# Minibinder design against a bacterial antitoxin SocA-like Panacea domain-containing protein

Target sequence: MVAYRQDRINNAICYFAAEHRRRAQKPAYQTYIYKYLALFDFRILQETGRPALDIGYDAYEKGPVPRHLYDTRATHRNRCYKLVPEGENSIIIEPSKRPNLEFFSAYEIEVMNELLERFAHPWITTDDLIEATHDITAWKRAWTSRGDRDKVPMSYEDNFEGLAKKTQENLSPAEESFIVHKSLKELSA

Starting binder sequence: NTFEELLRQAFRAFMALLARYEETDDEEIREELLEALIEIWEAYDEIFEAYLRNRERRRRRRR

This is the structural model for those sequences.
Amino acid sequence: MVAYRQDRINNAICYFAAEHRRRAQKPAYQTYIYKYLALFDFRILQETGRPALDIGYDAYEKGPVPRHLYDTRATHRNRCYKLVPEGENSIIIEPSKRPNLEFFSAYEIEVMNELLERFAHPWITTDDLIEATHDITAWKRAWTSRGDRDKVPMSYEDNFEGLAKKTQENLSPAEESFIVHKSLKELSA
Amino acid sequence: NTFEELLRQAFRAFMALLARYEETDDEEIREELLEALIEIWEAYDEIFEAYLRNRERRRRRRR
Repeated sequence: MVAYRQDRINNAICYFAAEHRRRAQKPAYQTYIYKYLALFDFRILQETGRPALDIGYDAYEKGPVPRHLYDTRATHRNRCYKLVPEGENSIIIEPSKRPNLEFFSAYEIEVMNELLERFAHPWITTDDLIEATHDITAWKRAWTSRGDRDKVPMSYEDNFEGLAKKTQENLSPAEESFIVHKSLKELSA
Repeated sequence: NTFEELLRQAFRAFMALLARYEETDDEEIREELLEALIEIWEAYDEIFEAYLRNRERRRRRRR
């Protein structure tokens, strides 16, 4: 279970929005933020076996989408950022306060900064972020199994290929960490 | 490396206790096993933090 889960989610969004806007000199569109969140969350998962945000995603052709954030986009409210419509089809995320990074480890902050260094530039488009999310193993596996559907649920477990079939001696430290995390979460349910 | 060996040992202990937890129907034994699982997880988490710090230190040494 992730302590301060909602605060972590809100402040990650706020940080990505503030830094993207400052570095790229353009608005932090909601679609950019969704991709930053997925890249961050799955990078931490891959490296540590533990999700950074512990949220549900759906796999779309254009990459992972945080399900709850998307479903509540018209009514979502919080203290850290606000959703600002731009025309009929776009939403900008505006920070309402300084992001509070005390919720994150030094390593998590380093990963967020690495993503911003890679993607927060004036010449980077939504398509560049989308393509980066297509390298997320969990997205690839969900998307290839979609059949005729235009979206399918993703799972953190799917980010670890062949996990259920591996013997204990063939597991990486991150895979072991994930199995422990998942087992404890299931026992607490 | 040494951290990986410690993680592996803790992981194996965790999985052995988890198997016992899943095999028993006695509520008192299940509670004791759950407490032991949590204690192992807490130790595992500390070792994993050390593992990550060691891995990051090694990555910074690359030339």

All structures and binding outcomes described here are computed predictions, not laboratory measurements.

## 1. Y44Q

Y44, in the binder's second helix, rests against target S177 and hydrogen bonds to its backbone. Replacing it with glutamine is predicted to strengthen binding, and this variant becomes the running best.

Q44 hydrogen bonds to target R50 and packs against V180, while binder W41 gains a backbone hydrogen bond to the same arginine. A slim, flexible amide probably suits this partly polar site better than a bulky ring.

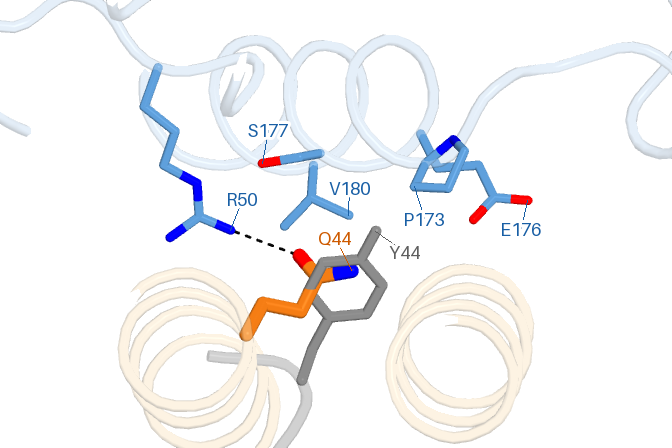
Y44Q near target R50, S177 and V180, with the old side chain in gray, the new one in orange and target residues in blue. Dashes in these pictures mark polar contacts in a single prediction; the text goes by what most predictions agree on, which may be fewer bonds.

## 2. F11H

In the first helix, F11 covers a patch formed by target Q168, L171, E176, I179 and V180. With histidine here, predicted binding is much weaker.

H11 hydrogen bonds to target Q168 and still touches E176, but leaves L171, I179 and V180. The new bond apparently cannot repay the lost nonpolar contact.

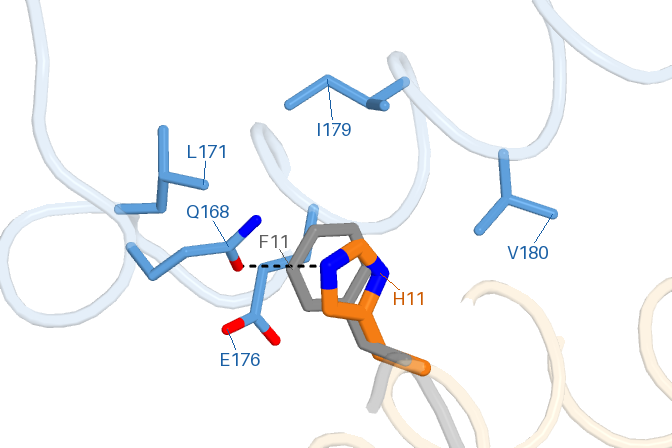
F11H beside target Q168, L171, E176, I179 and V180.

## 3. F11R, R12I, Q44Y

This variant replaces F11 on that patch, its neighbor R12, which has no stable target contact, and Q44, the partner of target R50 and V180. The combination is predicted to weaken binding greatly.

No reliable bound structure emerges, so there are no new contacts to interpret and no single replacement can be blamed.

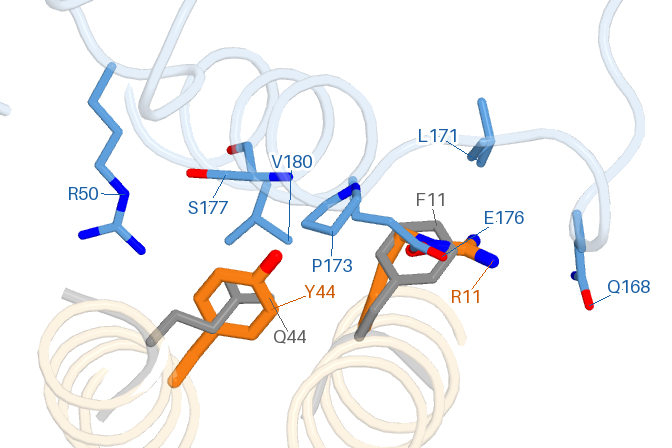
F11R and Q44Y with target R50, Q168, E176 and V180.

## 4. L18Q, Y21N, R55K

In the first helix, L18 grazes target S183 and L187, and Y21 leans on L187. In the second, R55 forms a salt bridge with target E47. Predicted binding weakens sharply when all three are replaced.

Q18 and N21 only brush target L187, and K55 finds no lasting partner. Amides are poor companions for leucine, and lysine has less reach than arginine, so either change could contribute.

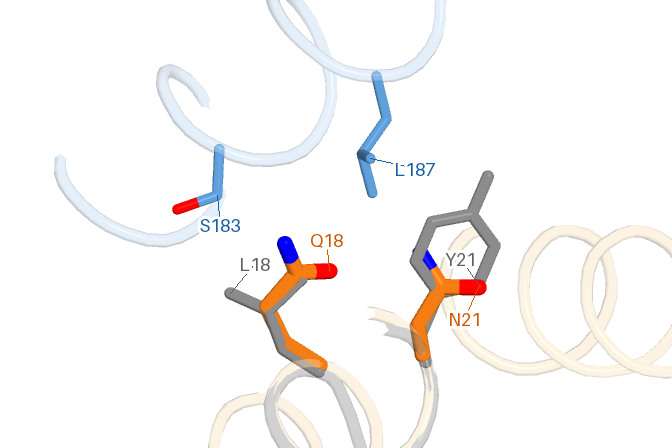
L18Q and Y21N near target S183 and L187.

## 5. F11R, F48M, L52H

F11 sits on the target patch around I179. In the second helix, F48 packs against target T48, P173 and S177, and L52 against Y107. Together these replacements are predicted to strengthen binding, and all three enter the running best.

R11 retains the phenylalanine's contacts and adds a salt bridge to target E176: its long stem can cover nonpolar surface while its tip pairs with the acid. M48 stays on target T48 and P173. H52 keeps target Y107 and hydrogen bonds to the backbone of E47. Binder W41 also gains a hydrogen bond to target H181. Adding polar bonds while preserving most packing plausibly explains the gain, though each replacement's share is unknown.

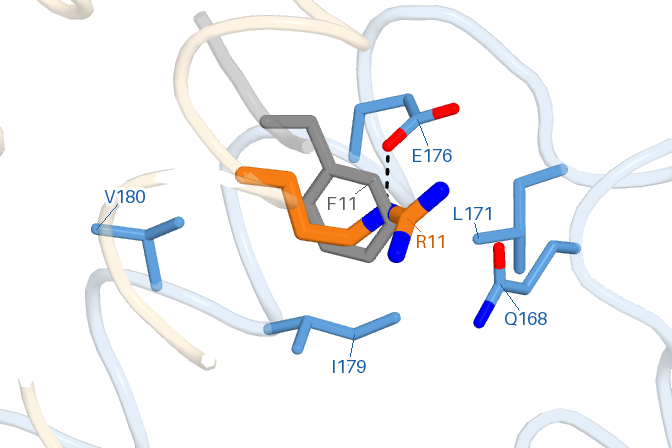
F11R among target Q168, L171, E176, I179 and V180.

## 6. A10I, A36G, W41R

A10 and A36, one in each helix, make no stable target contact. W41, in the second helix, packs against target R50, V180, H181 and L184 and hydrogen bonds to R50 and H181. This variant is predicted to weaken binding substantially.

R41 loses those hydrogen bonds and puts a positive charge beside target R50. I10 and G36 remain off the target. Charge repulsion may matter, but glycine can also destabilize a helix and isoleucine adds bulk, so the cause is unresolved.

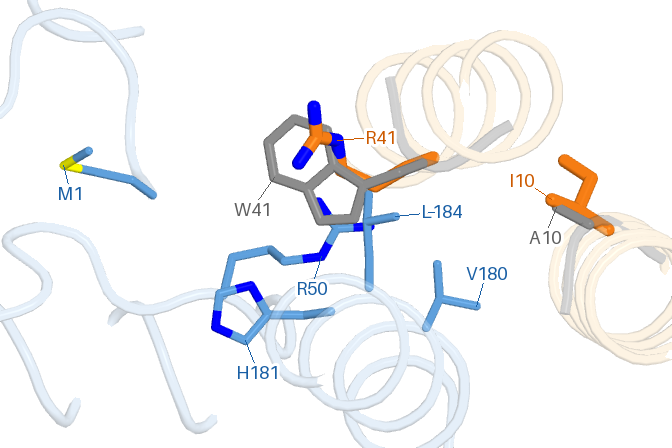
W41R and A10I, with target R50, V180, H181 and L184.

## 7. Q44Y

In the running best, Q44 hydrogen bonds to target R50 and the E176 backbone, and packs against S177 and V180. Restoring tyrosine is predicted to weaken binding severely.

The complex can no longer be modelled with confidence. Tyrosine probably cannot reproduce glutamine's bridging bonds. The starting design did accommodate it, so the size of the penalty may depend on the surrounding residues.

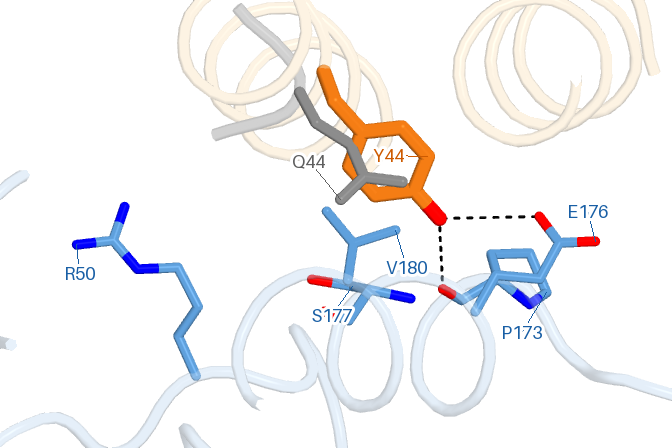
Q44Y near target R50, E176, S177 and V180.

## 8. E4K, F14V, L37M

In the first helix, E4 touches target P173, and F14 spans V180, S183 and L184. L37, in the second, just reaches target L184 and L187. Predicted binding is far weaker for this variant.

K4 hydrogen bonds to the backbone of target L171, and M37 packs against L184 and L187. However, V14 reaches only target V180, and binder W41 loses target H181. Shrinking position 14 may loosen this region, although the three effects are not separated here.

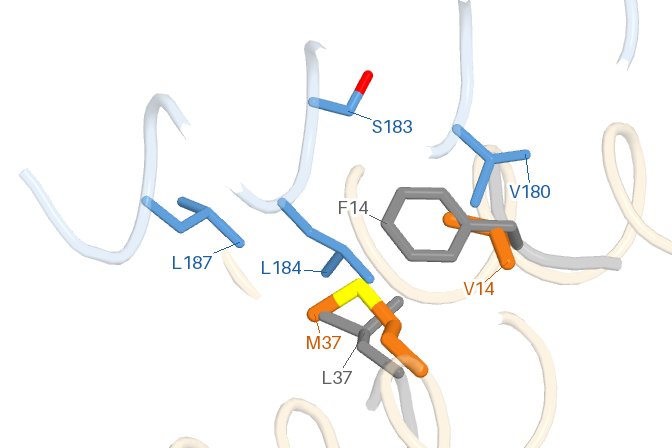
F14V and L37M beside target V180, S183, L184 and L187.

## 9. F14V

Here only F14, the ring lying across target V180, S183 and L184, is replaced. Valine is predicted to weaken binding drastically.

No dependable binding position is found. Being nonpolar is evidently not enough: valine is probably too short to cover this stretch of target helix. This replacement alone could account for the previous result.

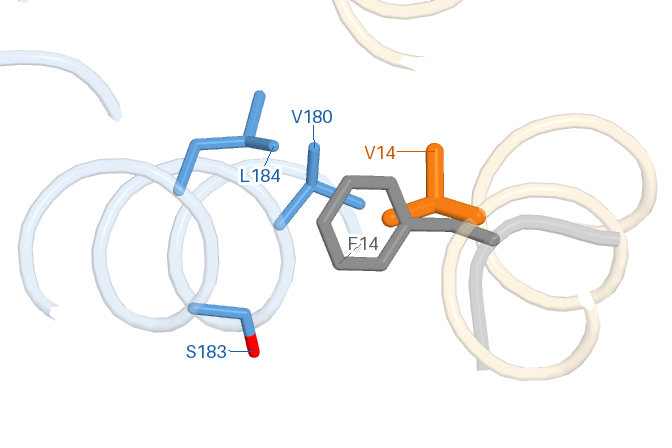
F14V with target V180, S183 and L184.

## 10. R8A, F14V, T24S

The F14 replacement is joined by changes to R8, a first-helix residue salt-bridged to target E176, and T24, a loop residue with no stable target contact. Predicted binding again weakens greatly.

The binder's placement is uncertain, just as with F14V alone, so little can be learned about the other two replacements.

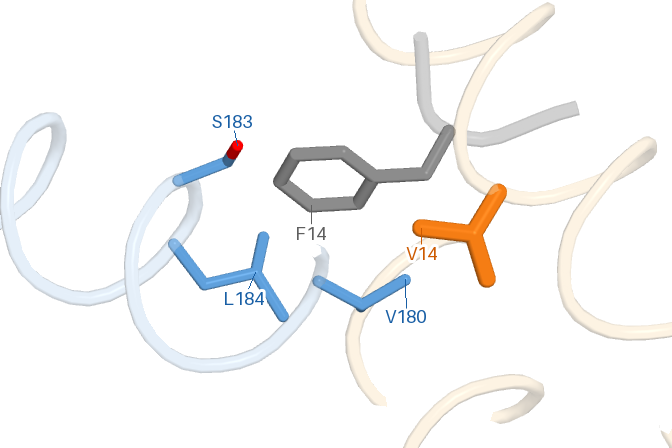
F14V beside target V180, S183 and L184.

## 11. Y51F

Y51, in the second helix, packs against target P173. Removing its hydroxyl leaves predicted binding about the same, and the running best keeps tyrosine.

F51 makes the same contact, suggesting that the ring is what meets the proline.

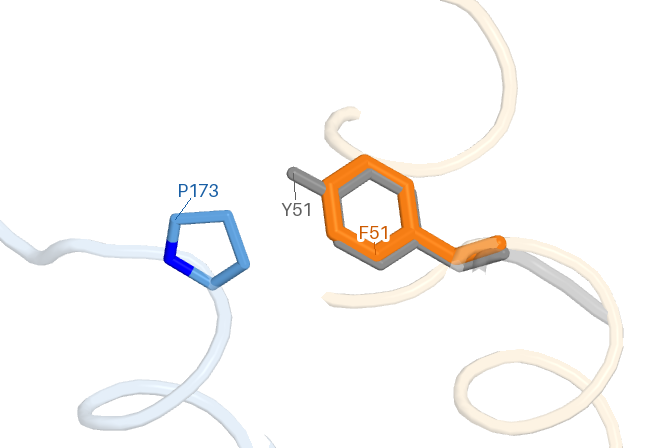
Y51F next to target P173.

## 12. E4K, Q44Y, E56Y

E4 touches target P173, Q44 bridges target R50 and E176, and E56, late in the second helix, lies against the like-charged target E110. Replacing all three is predicted to weaken binding heavily.

The model offers no trustworthy complex. Q44Y does this by itself and is a sufficient explanation.

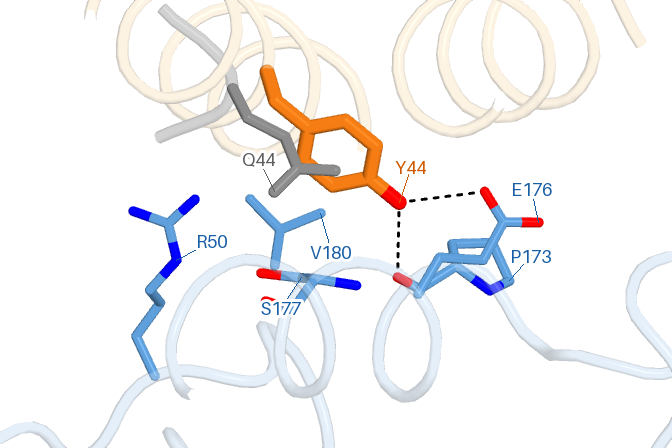
Q44Y among target R50, E176, S177 and V180.

## 13. Y51F, H52F, E56D

Along the second helix, Y51 touches target P173, H52 contacts Y107 and hydrogen bonds to the E47 backbone, and E56 meets E110. This set is predicted to weaken binding.

F52 packs against target E47, T48 and Y107 but cannot make the hydrogen bond, and D56 remains near the negative E110. Binder F51 and M48 lose target P173, and Q44 loses its bond to target E176. Since Y51F alone is tolerated, the other replacements, or the combination, probably shift the helix.

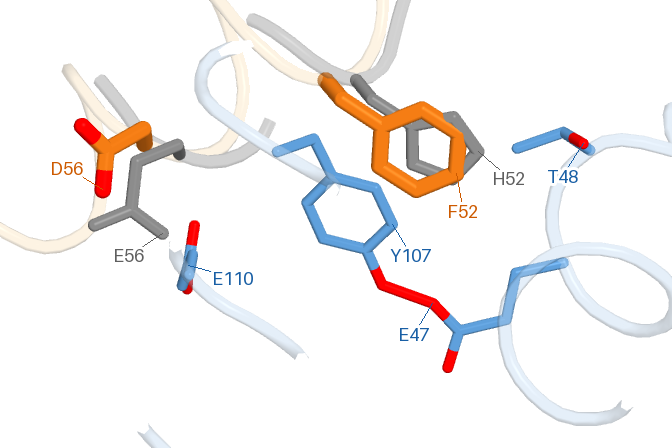
H52F and E56D near target E47, T48, Y107 and E110.

## 14. E4K

E4 lies near the binder's N terminus, against target P173. Reversing its charge has little effect on predicted binding, and the replacement is not kept.

K4 retains that contact and hydrogen bonds to the backbone of target L171. A bond at this edge may gain little because water competes for it.

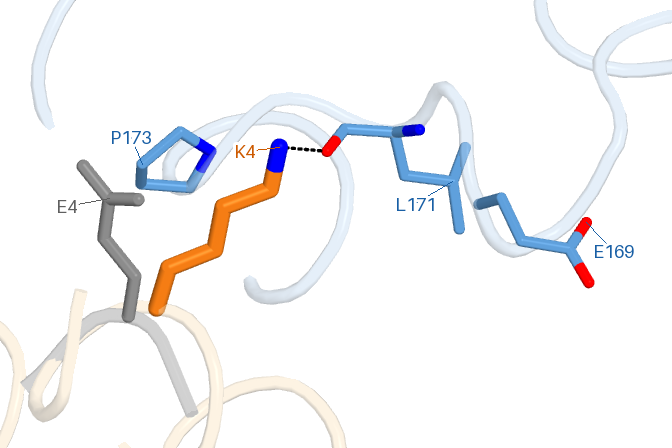
E4K with target E169, L171 and P173.

## 15. E56Y

E56 rests against another acid, target E110. With tyrosine, predicted binding is essentially unchanged, so the running best stands.

Y56 packs against target E110 without the like charge. The repulsion was probably mild, perhaps offset by binder R59, which pairs with the same acid.

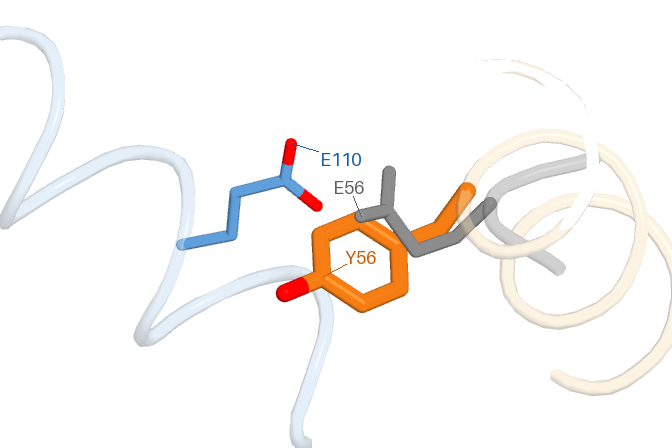
E56Y beside target E110.

## 16. Q44L, H52N, R55N

These second-helix positions all make polar bonds to the target: Q44 to R50 and E176, and H52 and R55 to E47. The variant is predicted to weaken binding markedly.

L44 retains only target V180, N52 only Y107, and N55 has no stable contact. Binder W41 and R59 also lose their bonds to target H181 and E110. The broad loss of polar pairing is the likely cause, with no single replacement isolated.

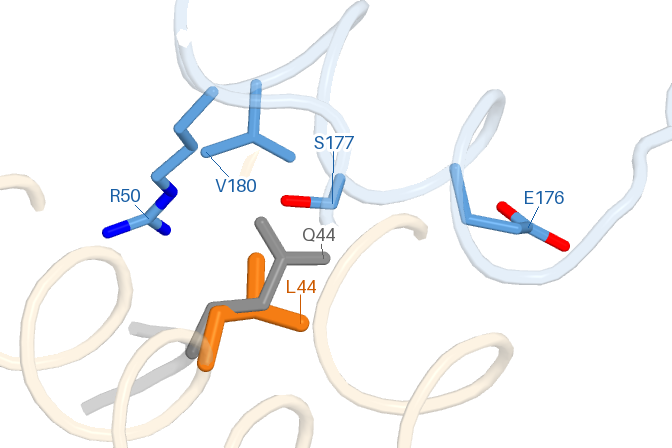
Q44L near target R50, E176, S177 and V180.

## 17. R8A

R8 packs against target E176 and forms a salt bridge with it. Predicted binding holds roughly steady with alanine, which is not carried forward.

A8 scarcely reaches the acid. Binder R11 also pairs with target E176, which may make R8 redundant.

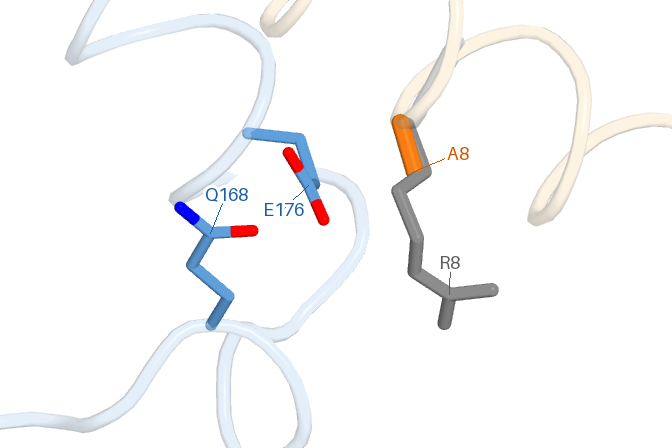
R8A with target Q168 and E176.

## 18. A10I

A10, in the first helix, has no stable contact with the target. Isoleucine here is predicted to weaken binding considerably.

I10 also stays off the target, while binder Q44 loses its bond to the backbone of target E176. The contacts do not explain so large a drop; added bulk may disturb packing between the binder's helices. Variant 6 also contains A10I, so its loss cannot be assigned to W41R.

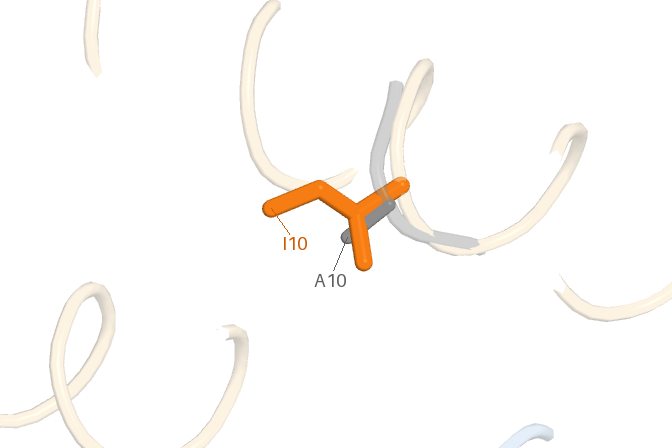
A10I, with no target residue close enough to be drawn.

## The best design

Variant 5 is best overall. It carries F11R, Y44Q, F48M and L52H, has a confidently modelled interface, and is predicted to bind far more strongly than the starting design.

Final sequence: NTFEELLRQARRAFMALLARYEETDDEEIREELLEALIEIWEAQDEIMEAYHRNRERRRRRRR

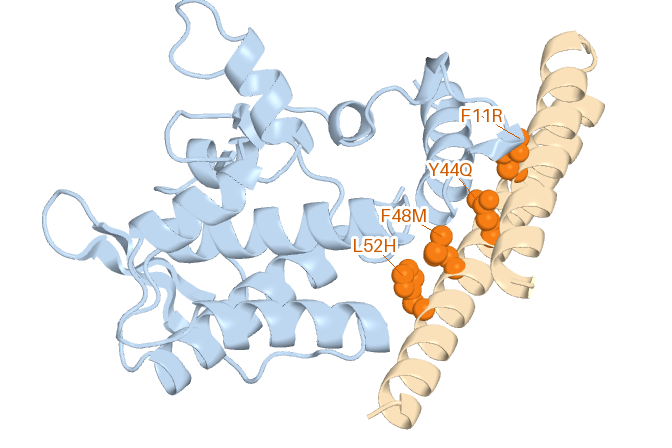
The final complex, with the target in pale blue, the binder in pale orange and side chains that differ from the start as orange spheres.

## What this target wants from a binder

The predictions favor broad nonpolar coverage of the target helix from E176 to L187, supported by well-placed polar bonds. The clearest preferences are a large ring at binder position 14, over target V180 and L184, and glutamine at 44, bridging target R50 and the E176 backbone. Position 11 favors a side chain that covers target L171, I179 and V180, as phenylalanine and arginine do. Position 10 favors small alanine over isoleucine.

Evidence from combined replacements is less specific, but supports keeping binder W41 against target H181, L18 and Y21 on target L187, M48 on target P173, and H52 and R55 bonded to target E47. Binder positions 4, 8, 51 and 56 each tolerate the single replacement tested, without a predicted gain.

The predictions argue against valine at 14, tyrosine at 44, histidine at 11, and assuming that a position is free to change because it does not touch the target.